# An antibody Fv against human RBM12, side chain by side chain

The most distinctive residue of this site on human RNA-binding protein 12 (RBM12) was a tyrosine, set on a strand and touched by both chains of an antibody Fv. We will follow a ranked series of variants of that Fv. Every structure and every effect on binding here came from computation, and none was measured in a laboratory.

Target sequence: FCVYLKGLPFEAENKHVIDFFKKLDIVEDSIYIAYGPNGKATGEGFVEFRNEADYKAALCRHKQYMGNRFIQVHPITK

Starting Fv: VH: QVQLVQSGAEVKKPGASVKVSCKASGYTFTSYWMNWVRQAPRQGLEWMGMIQPSDGETRYAQKFKDRVTMTRDTSTSTVYMELSSLRSEDTAVYYCARSGWDTGDFYFDYWGQGTLVTVSS VL: DIVMTQTPLSLSVTPGQPASISCRSSESLLYVDDETWFYWYLHKPGQPPQLLIYLGSNRASGVPDRFSGSGSGTDFTLKISRVEAEDVGVYYCMQSMSLPYTFGGGTKVEIK

Structure prediction before any mutation:
Amino acid sequence: FCVYLKGLPFEAENKHVIDFFKKLDIVEDSIYIAYGPNGKATGEGFVEFRNEADYKAALCRHKQYMGNRFIQVHPITK
Amino acid sequence: QVQLVQSGAEVKKPGASVKVSCKASGYTFTSYWMNWVRQAPRQGLEWMGMIQPSDGETRYAQKFKDRVTMTRDTSTSTVYMELSSLRSEDTAVYYCARSGWDTGDFYFDYWGQGTLVTVSS
Amino acid sequence: DIVMTQTPLSLSVTPGQPASISCRSSESLLYVDDETWFYWYLHKPGQPPQLLIYLGSNRASGVPDRFSGSGSGTDFTLKISRVEAEDVGVYYCMQSMSLPYTFGGGTKVEIK
């Protein structure tokens, strides 16, 4: 149960992803924040949820804000 | 048809507060952000903030954060913007404008008619 | 805050002639996705603002095809191929990539 994240702030860290999905059963070790070849964040990320209910709830957070940036939350098929 | 109808013009003294209403009709009220944008005389448009009617979440421009409060009443499909500690530079026309959240597009497709707030000593 | 800079401040256009308005953002509006979070509005006298162009180049419903938007990144242009009397008003660009949403200073278009 994995989602793809777009629009992450440049300064986003794992703790910001955890807070964005607060009250959901997130697989914390699965949090991935992408960086480009120049070492700068791309604004992309991935995270996994332990069950289907929390995965579906995570998809409903699409276009909600992390700081000044809205976050796109997209489903990933295996 | 989408319609946003605002409360009437107001005259206030410095230091007072004003509360402007915006009544929505013709669409699912809780599916769109409601934004407030103002225009002072001889000035451009300035975004003040927005509210999500479904849960009451607000986002305010930093300039107004300490003085603005946005609320909604889902039973009447109405949003309110209250601006406190008014100054003469707050004299402006205040617009409500909806933006999409479900479609993911943050642009203002429908606007209220505007409410003139005059702050004079 | 992202600063939006419009030029010119005003235009006086003979009816039937083209007009062009420029807007420059202080930061790229293409952050992390394919969308250009950029818009044009027209504020006609006595009316609320109305949306003309969304996401850089898409005409809003009911907007004539004589209006076109172009550009990406930081530089954007609104073109009116043949200005008509009903096009009089102040044109504003806007970005919605980051809060606060910010507008350009406006371009007044007049007929002459």

H: marks the antibody's heavy chain and L: its light chain, while target residues have no prefix. Numbering runs sequentially along each chain and follows no antibody scheme.

That tyrosine was Y65. At the start, H:W33, H:M50, H:R59, H:F106 and L:L99 gathered around it, and L:Y101 gave it a hydrogen bond. A second aromatic residue, F70, lay nearby, along with the positive side chains of K63 and R69. Each round altered the best design so far, called the parent, and was compared with it.

## Around K63 and F70

Round 1 made the change L:W37Y in CDR-L1, and computed binding went up sharply. The tryptophan had rested against F70. The tyrosine kept that contact and added a hydrogen bond to K63. Nearby, L:Y31 engaged the ring and backbone of F70, and L:E27 formed a salt bridge with R69. A smaller ring with a polar tip probably suited a spot where an aromatic surface met a lysine. This variant became the parent.

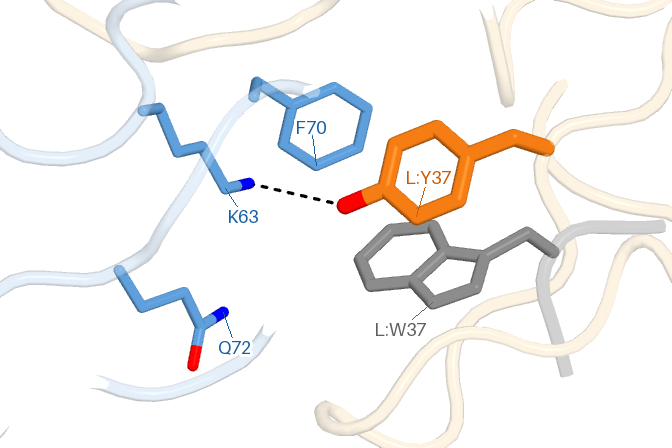
L:W37Y is shown with K63, F70 and Q72, with the old side chain gray, the new one orange and target residues blue. Only one of the repeated predictions is pictured each time, with dashes for its possible hydrogen bonds; the discussion ignores those that don't recur across predictions.

With H:F106K in CDR-H3, round 2 left computed binding about level. The phenylalanine had touched K63, Y65 and F70. Lysine, with its long hydrocarbon stem, reached the same residues and also hydrogen-bonded to the K63 backbone. Across the interface, however, L:E27 and L:S98 let go of R69. Gains and losses may have cancelled, and the parent stayed.

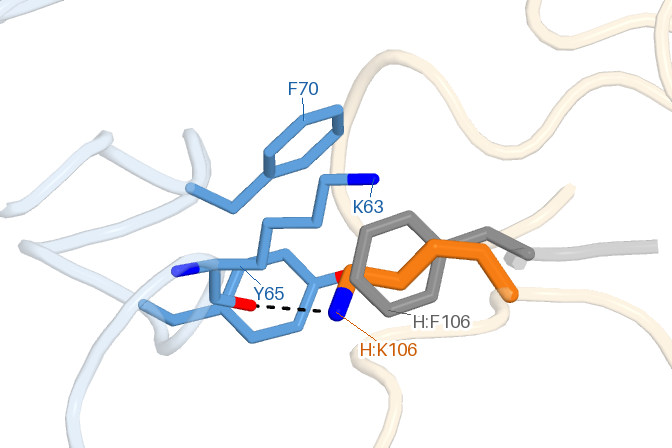
H:F106K appears alongside target residues K63, Y65 and F70.

Round 3 tried L:Y31W in CDR-L1, and computed binding went down. The tyrosine had lain against G7, F70 and Q72 while hydrogen-bonding to the F70 backbone. Tryptophan still covered G7 and F70, and now reached R69, but the hydrogen bond and the Q72 contact disappeared. Its neighbour L:V32 also came away from K6. A larger ring apparently could not make up for the tyrosine's fit, so the change was dropped.

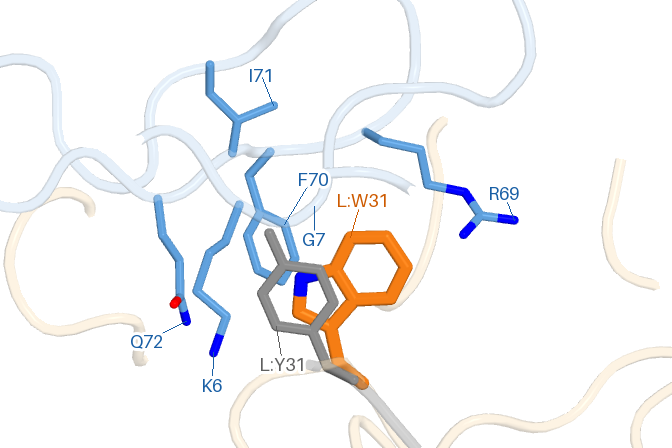
L:Y31W is drawn with K6, G7, R69, F70, I71 and Q72.

After L:S96G in CDR-L3, the change in round 4, computed binding was essentially unchanged. Serine had only grazed F70, and glycine did the same. This side chain seemed to contribute little to the interface, and the parent kept its serine.

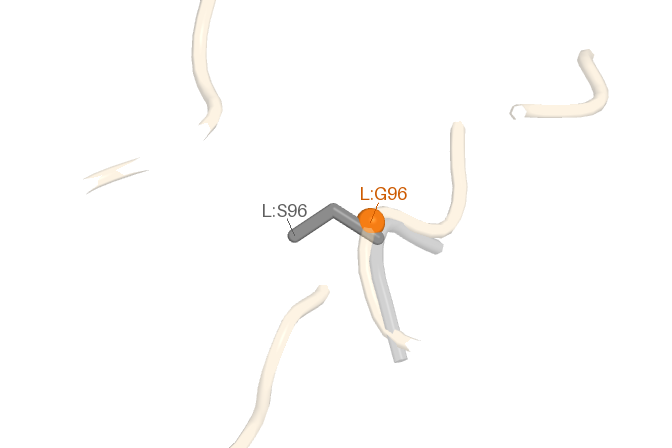
L:S96G is shown alone, with no target residue close enough to be drawn.

Round 5 brought H:F106Y, and computed binding went up. Like phenylalanine, tyrosine sat against Y65 and F70, but it traded packing against K63 for a hydrogen bond to that residue's backbone. The backbone of H:G104 also bonded to K63, while L:S98 lost its hydrogen bond to R69. Lysine had reached the K63 backbone too, without a net gain, so the advantage probably lay in combining a hydrogen bond with an aromatic ring. The change was carried forward.

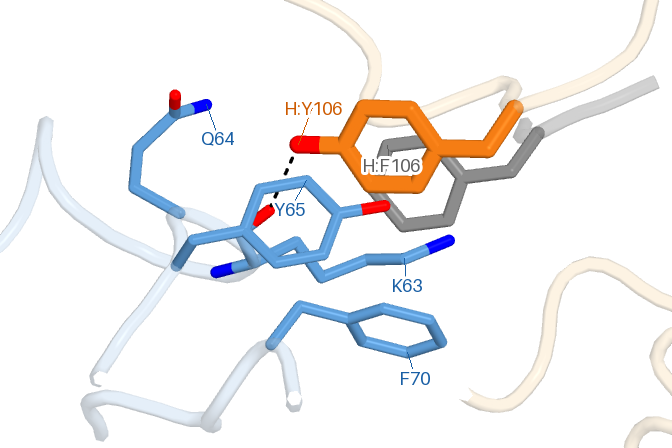
This view shows H:F106Y with K63, Q64, Y65 and F70.

## The turn from Y65 to R69

In round 6, H:R59I + L:L99W sent computed binding down. In CDR-H2, the arginine had hydrogen-bonded to the backbone of Y65 and G67, whereas isoleucine could only lean on Y65. In CDR-L3, the tryptophan preserved the leucine's contacts with Y65 and N68 and added hydrogen bonds to G67 and N68. Elsewhere the picture was mixed: H:Y106 and L:D33 gained contacts, while L:Y31 and L:S98 lost some. Losing the arginine's hold on the backbone was a plausible cost, but this pair could not assign the blame. Neither change was kept.

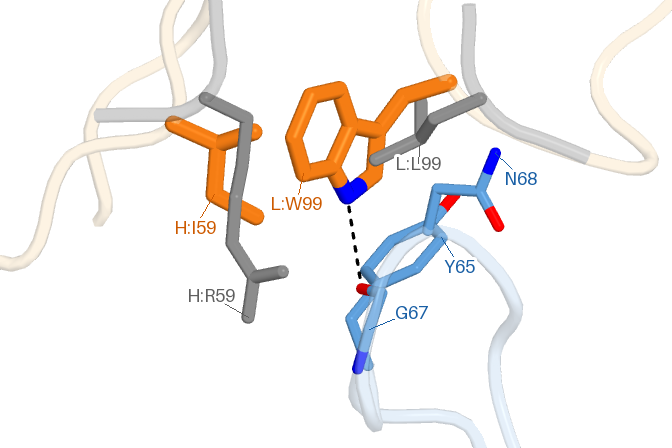
H:R59I + L:L99W is shown with Y65, G67 and N68.

Round 7 combined H:T103I + L:M97L, and computed binding fell. The CDR-H3 position stayed marginal, brushing K63 as threonine and Q64 as isoleucine. In CDR-L3, leucine settled against R69, which methionine had only skimmed. H:D105 gained a salt bridge with K63, but H:W101 lost its hydrogen bonds to Q64, and L:S98 exchanged its bond to the N68 backbone for one to R69. The losses may have outweighed the gains, though neither change was tested alone. The parent stood.

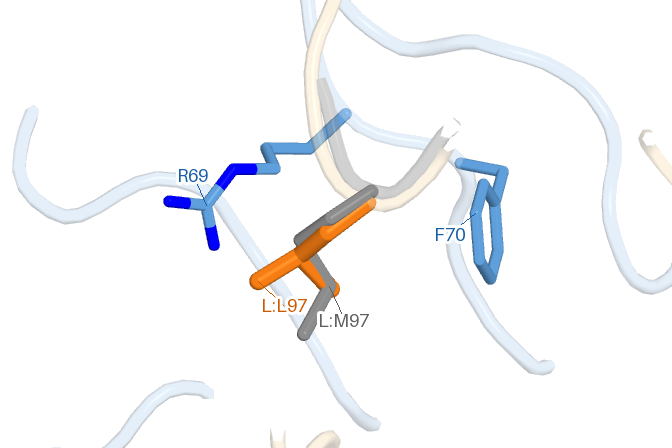
L:M97L is drawn with target residues R69 and F70.

Round 8 paired two CDR-L3 neighbours, L:M97I + L:S98T, and computed binding rose. Isoleucine made firm contact with R69, where methionine had hardly made any. Threonine retained the serine's hydrogen bond to the N68 backbone but no longer lay against R69, and the salt bridge from L:E27 to R69 was lost. These short, branched side chains may have fitted the loop better, although this round could not separate them. Both entered the parent.

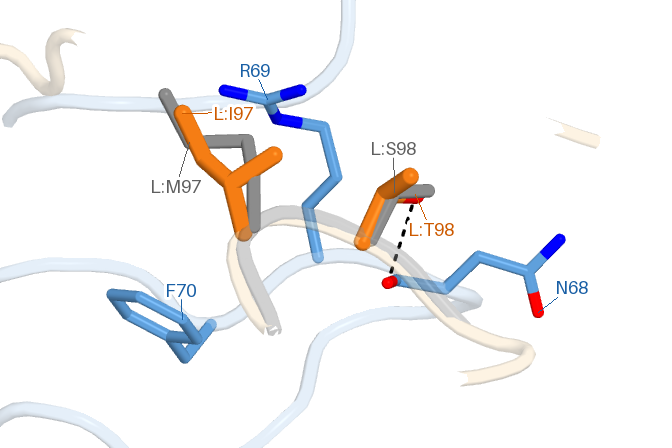
L:M97I + L:S98T appears with N68, R69 and F70.

L:I97W, in round 9, brought computed binding down. Tryptophan touched R69 as isoleucine had, its backbone added a hydrogen bond to that arginine, and L:Y31 also reached R69. The contacts therefore did not explain the drop. The bulky ring may have been awkward to house within the loop, and isoleucine stayed.

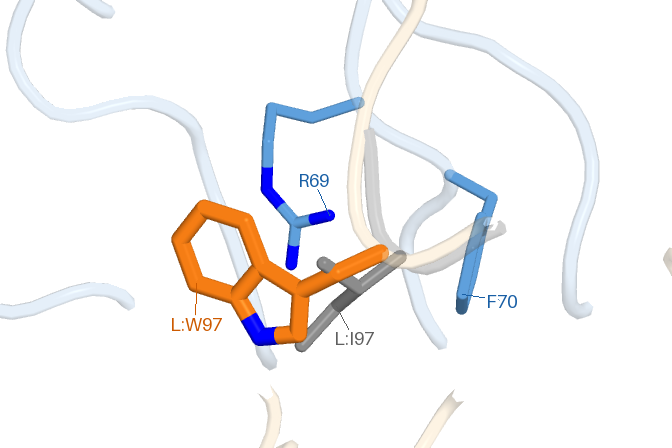
This close-up shows L:I97W with R69 and F70.

Round 10 restored a serine with L:T98S, and computed binding held about steady. The hydrogen bond to the N68 backbone gave way to contact with R69, and the L:E27 salt bridge returned. Since either residue served beside L:I97, the isoleucine probably accounted for most of the gain in round 8. The parent retained threonine.

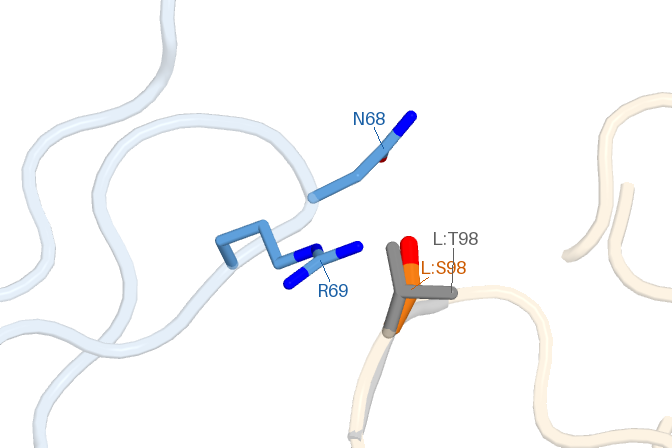
L:T98S is shown with target residues N68 and R69.

## The edge at K6, G7 and Q72

In round 11, L:V32S in CDR-L1 made no clear difference to computed binding. Valine had rested on K6 and G7. Serine kept the K6 contact, bonded to K6 through its backbone and hydrogen-bonded to Q72. It gave up G7, however, and L:I97 came off R69. The exchange of packing for polar contacts seemed about even, and valine remained.

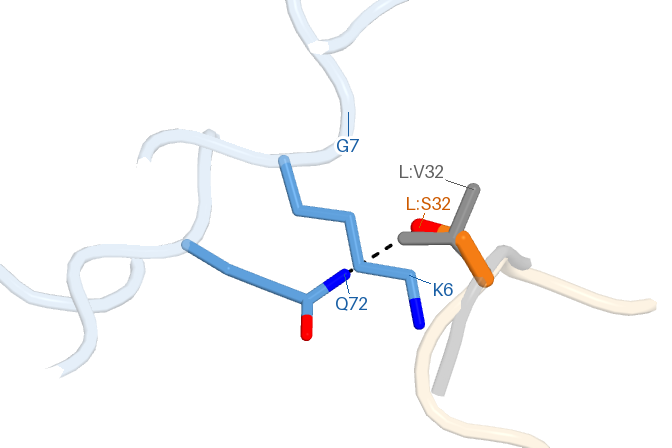
L:V32S appears with K6, G7 and Q72.

With L:Y31I in round 12, computed binding went down steeply. Isoleucine touched only K6, forfeiting the tyrosine's contacts with G7, F70 and Q72 and its bond to the F70 backbone. Neighbouring loop residues found new hydrogen bonds to K6 and Q72, but H:W101 lost its grip on Q64. Effects reaching the other chain suggested that the tyrosine helped to position the whole Fv. The change was discarded.

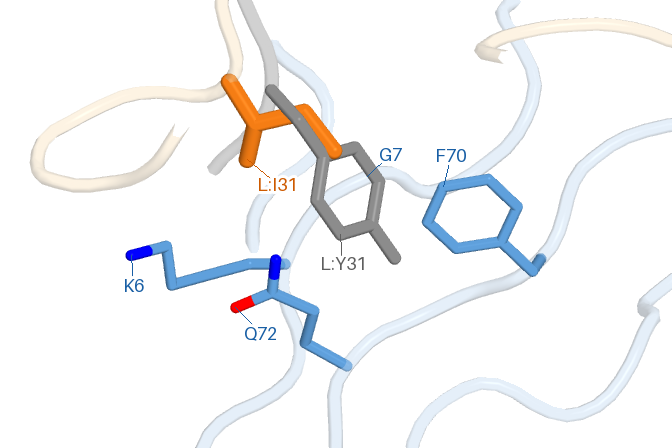
L:Y31I is shown with K6, G7, F70 and Q72, with the old binder laid onto the new pose.

Round 13 tested L:V32T, and computed binding went up slightly. Threonine left G7, stayed against K6, and formed the same hydrogen bonds to K6 and Q72 that serine had. Unlike serine, it also preserved the branched shape of valine, which might explain its small advantage. It joined the parent.

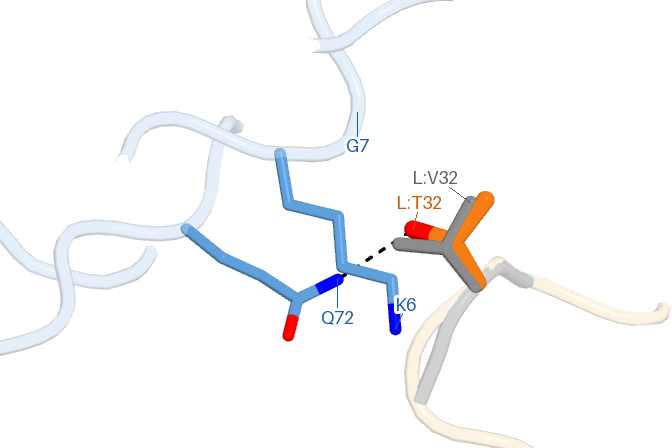
This view shows L:V32T with K6, G7 and Q72.

L:Y31R, the change in round 14, drove computed binding far down. Arginine still touched G7 and F70 and hydrogen-bonded to the backbone of both, but it lost the tyrosine's contact with Q72 and placed a positive charge close to R69. The hydrogen bonds from H:W101 to Q64 and from L:T32 to Q72 vanished as well. Charge repulsion and the missing ring probably both mattered, and tyrosine stayed.

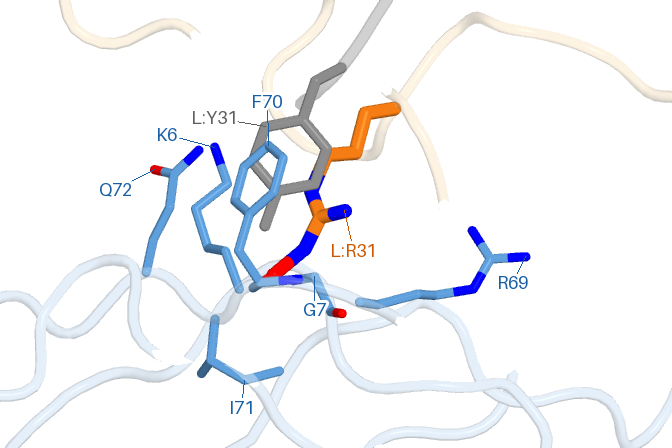
L:Y31R is drawn with K6, G7, R69, F70, I71 and Q72.

## The backbone of Y65 and G67

Round 15 made the change H:R59Y, and computed binding went down. Tyrosine lay against Y65, as arginine had in this parent, but made no hydrogen bonds to the backbone of Y65 or G67. L:Y31 also slipped off G7. Isoleucine had lacked the same bonds in round 6, and this single change supported the inference that they mattered. Arginine, whose long side chain can donate hydrogen bonds to neighbouring carbonyls, was retained.

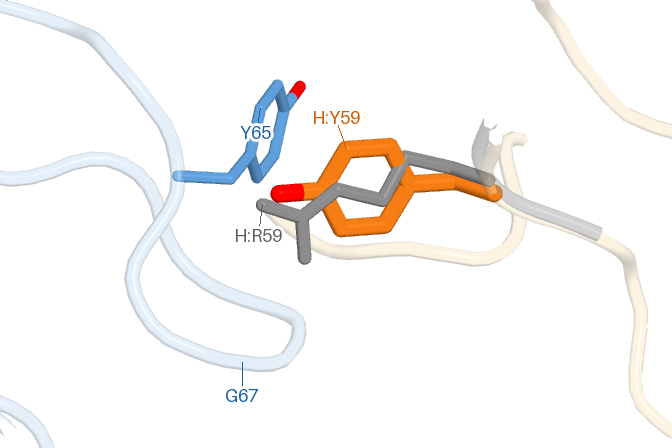
H:R59Y appears with target residues Y65 and G67.

## The interface as a whole

The best design came from round 13 and carried H:F106Y + L:V32T + L:W37Y + L:M97I + L:S98T. Its computed binding was far above that of the start, and its interface was predicted with confidence.

Final Fv: VH: QVQLVQSGAEVKKPGASVKVSCKASGYTFTSYWMNWVRQAPRQGLEWMGMIQPSDGETRYAQKFKDRVTMTRDTSTSTVYMELSSLRSEDTAVYYCARSGWDTGDYYFDYWGQGTLVTVSS VL: DIVMTQTPLSLSVTPGQPASISCRSSESLLYTDDETYFYWYLHKPGQPPQLLIYLGSNRASGVPDRFSGSGSGTDFTLKISRVEAEDVGVYYCMQSITLPYTFGGGTKVEIK

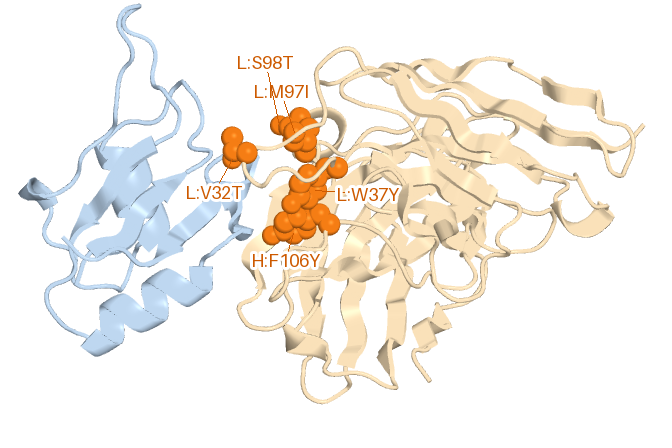
The whole final complex is shown with the target pale blue, the binder pale orange and the side chains that differ from the start as orange spheres.

So what did this target want? Around F70, the predictions favored tyrosines at L:31, L:37 and H:106, each combining ring contact with a hydrogen bond to F70 or K63. Beside Y65, they favored arginine at H:59 to hold the target's backbone. H:M50, L:L99 and L:Y101 completed the modelled contacts with Y65, and H:W101 held Q64, although none of these was varied alone.

At the margins, the predictions preferred compact, branched side chains: isoleucine at L:97 and, slightly, threonine at L:32. They tolerated serine or threonine at L:98, and serine or glycine at L:96. They argued against tryptophan at L:97, against giving up the backbone bonds of H:R59, and most strongly against replacing L:Y31 with an aliphatic side chain or with a positive charge next to R69.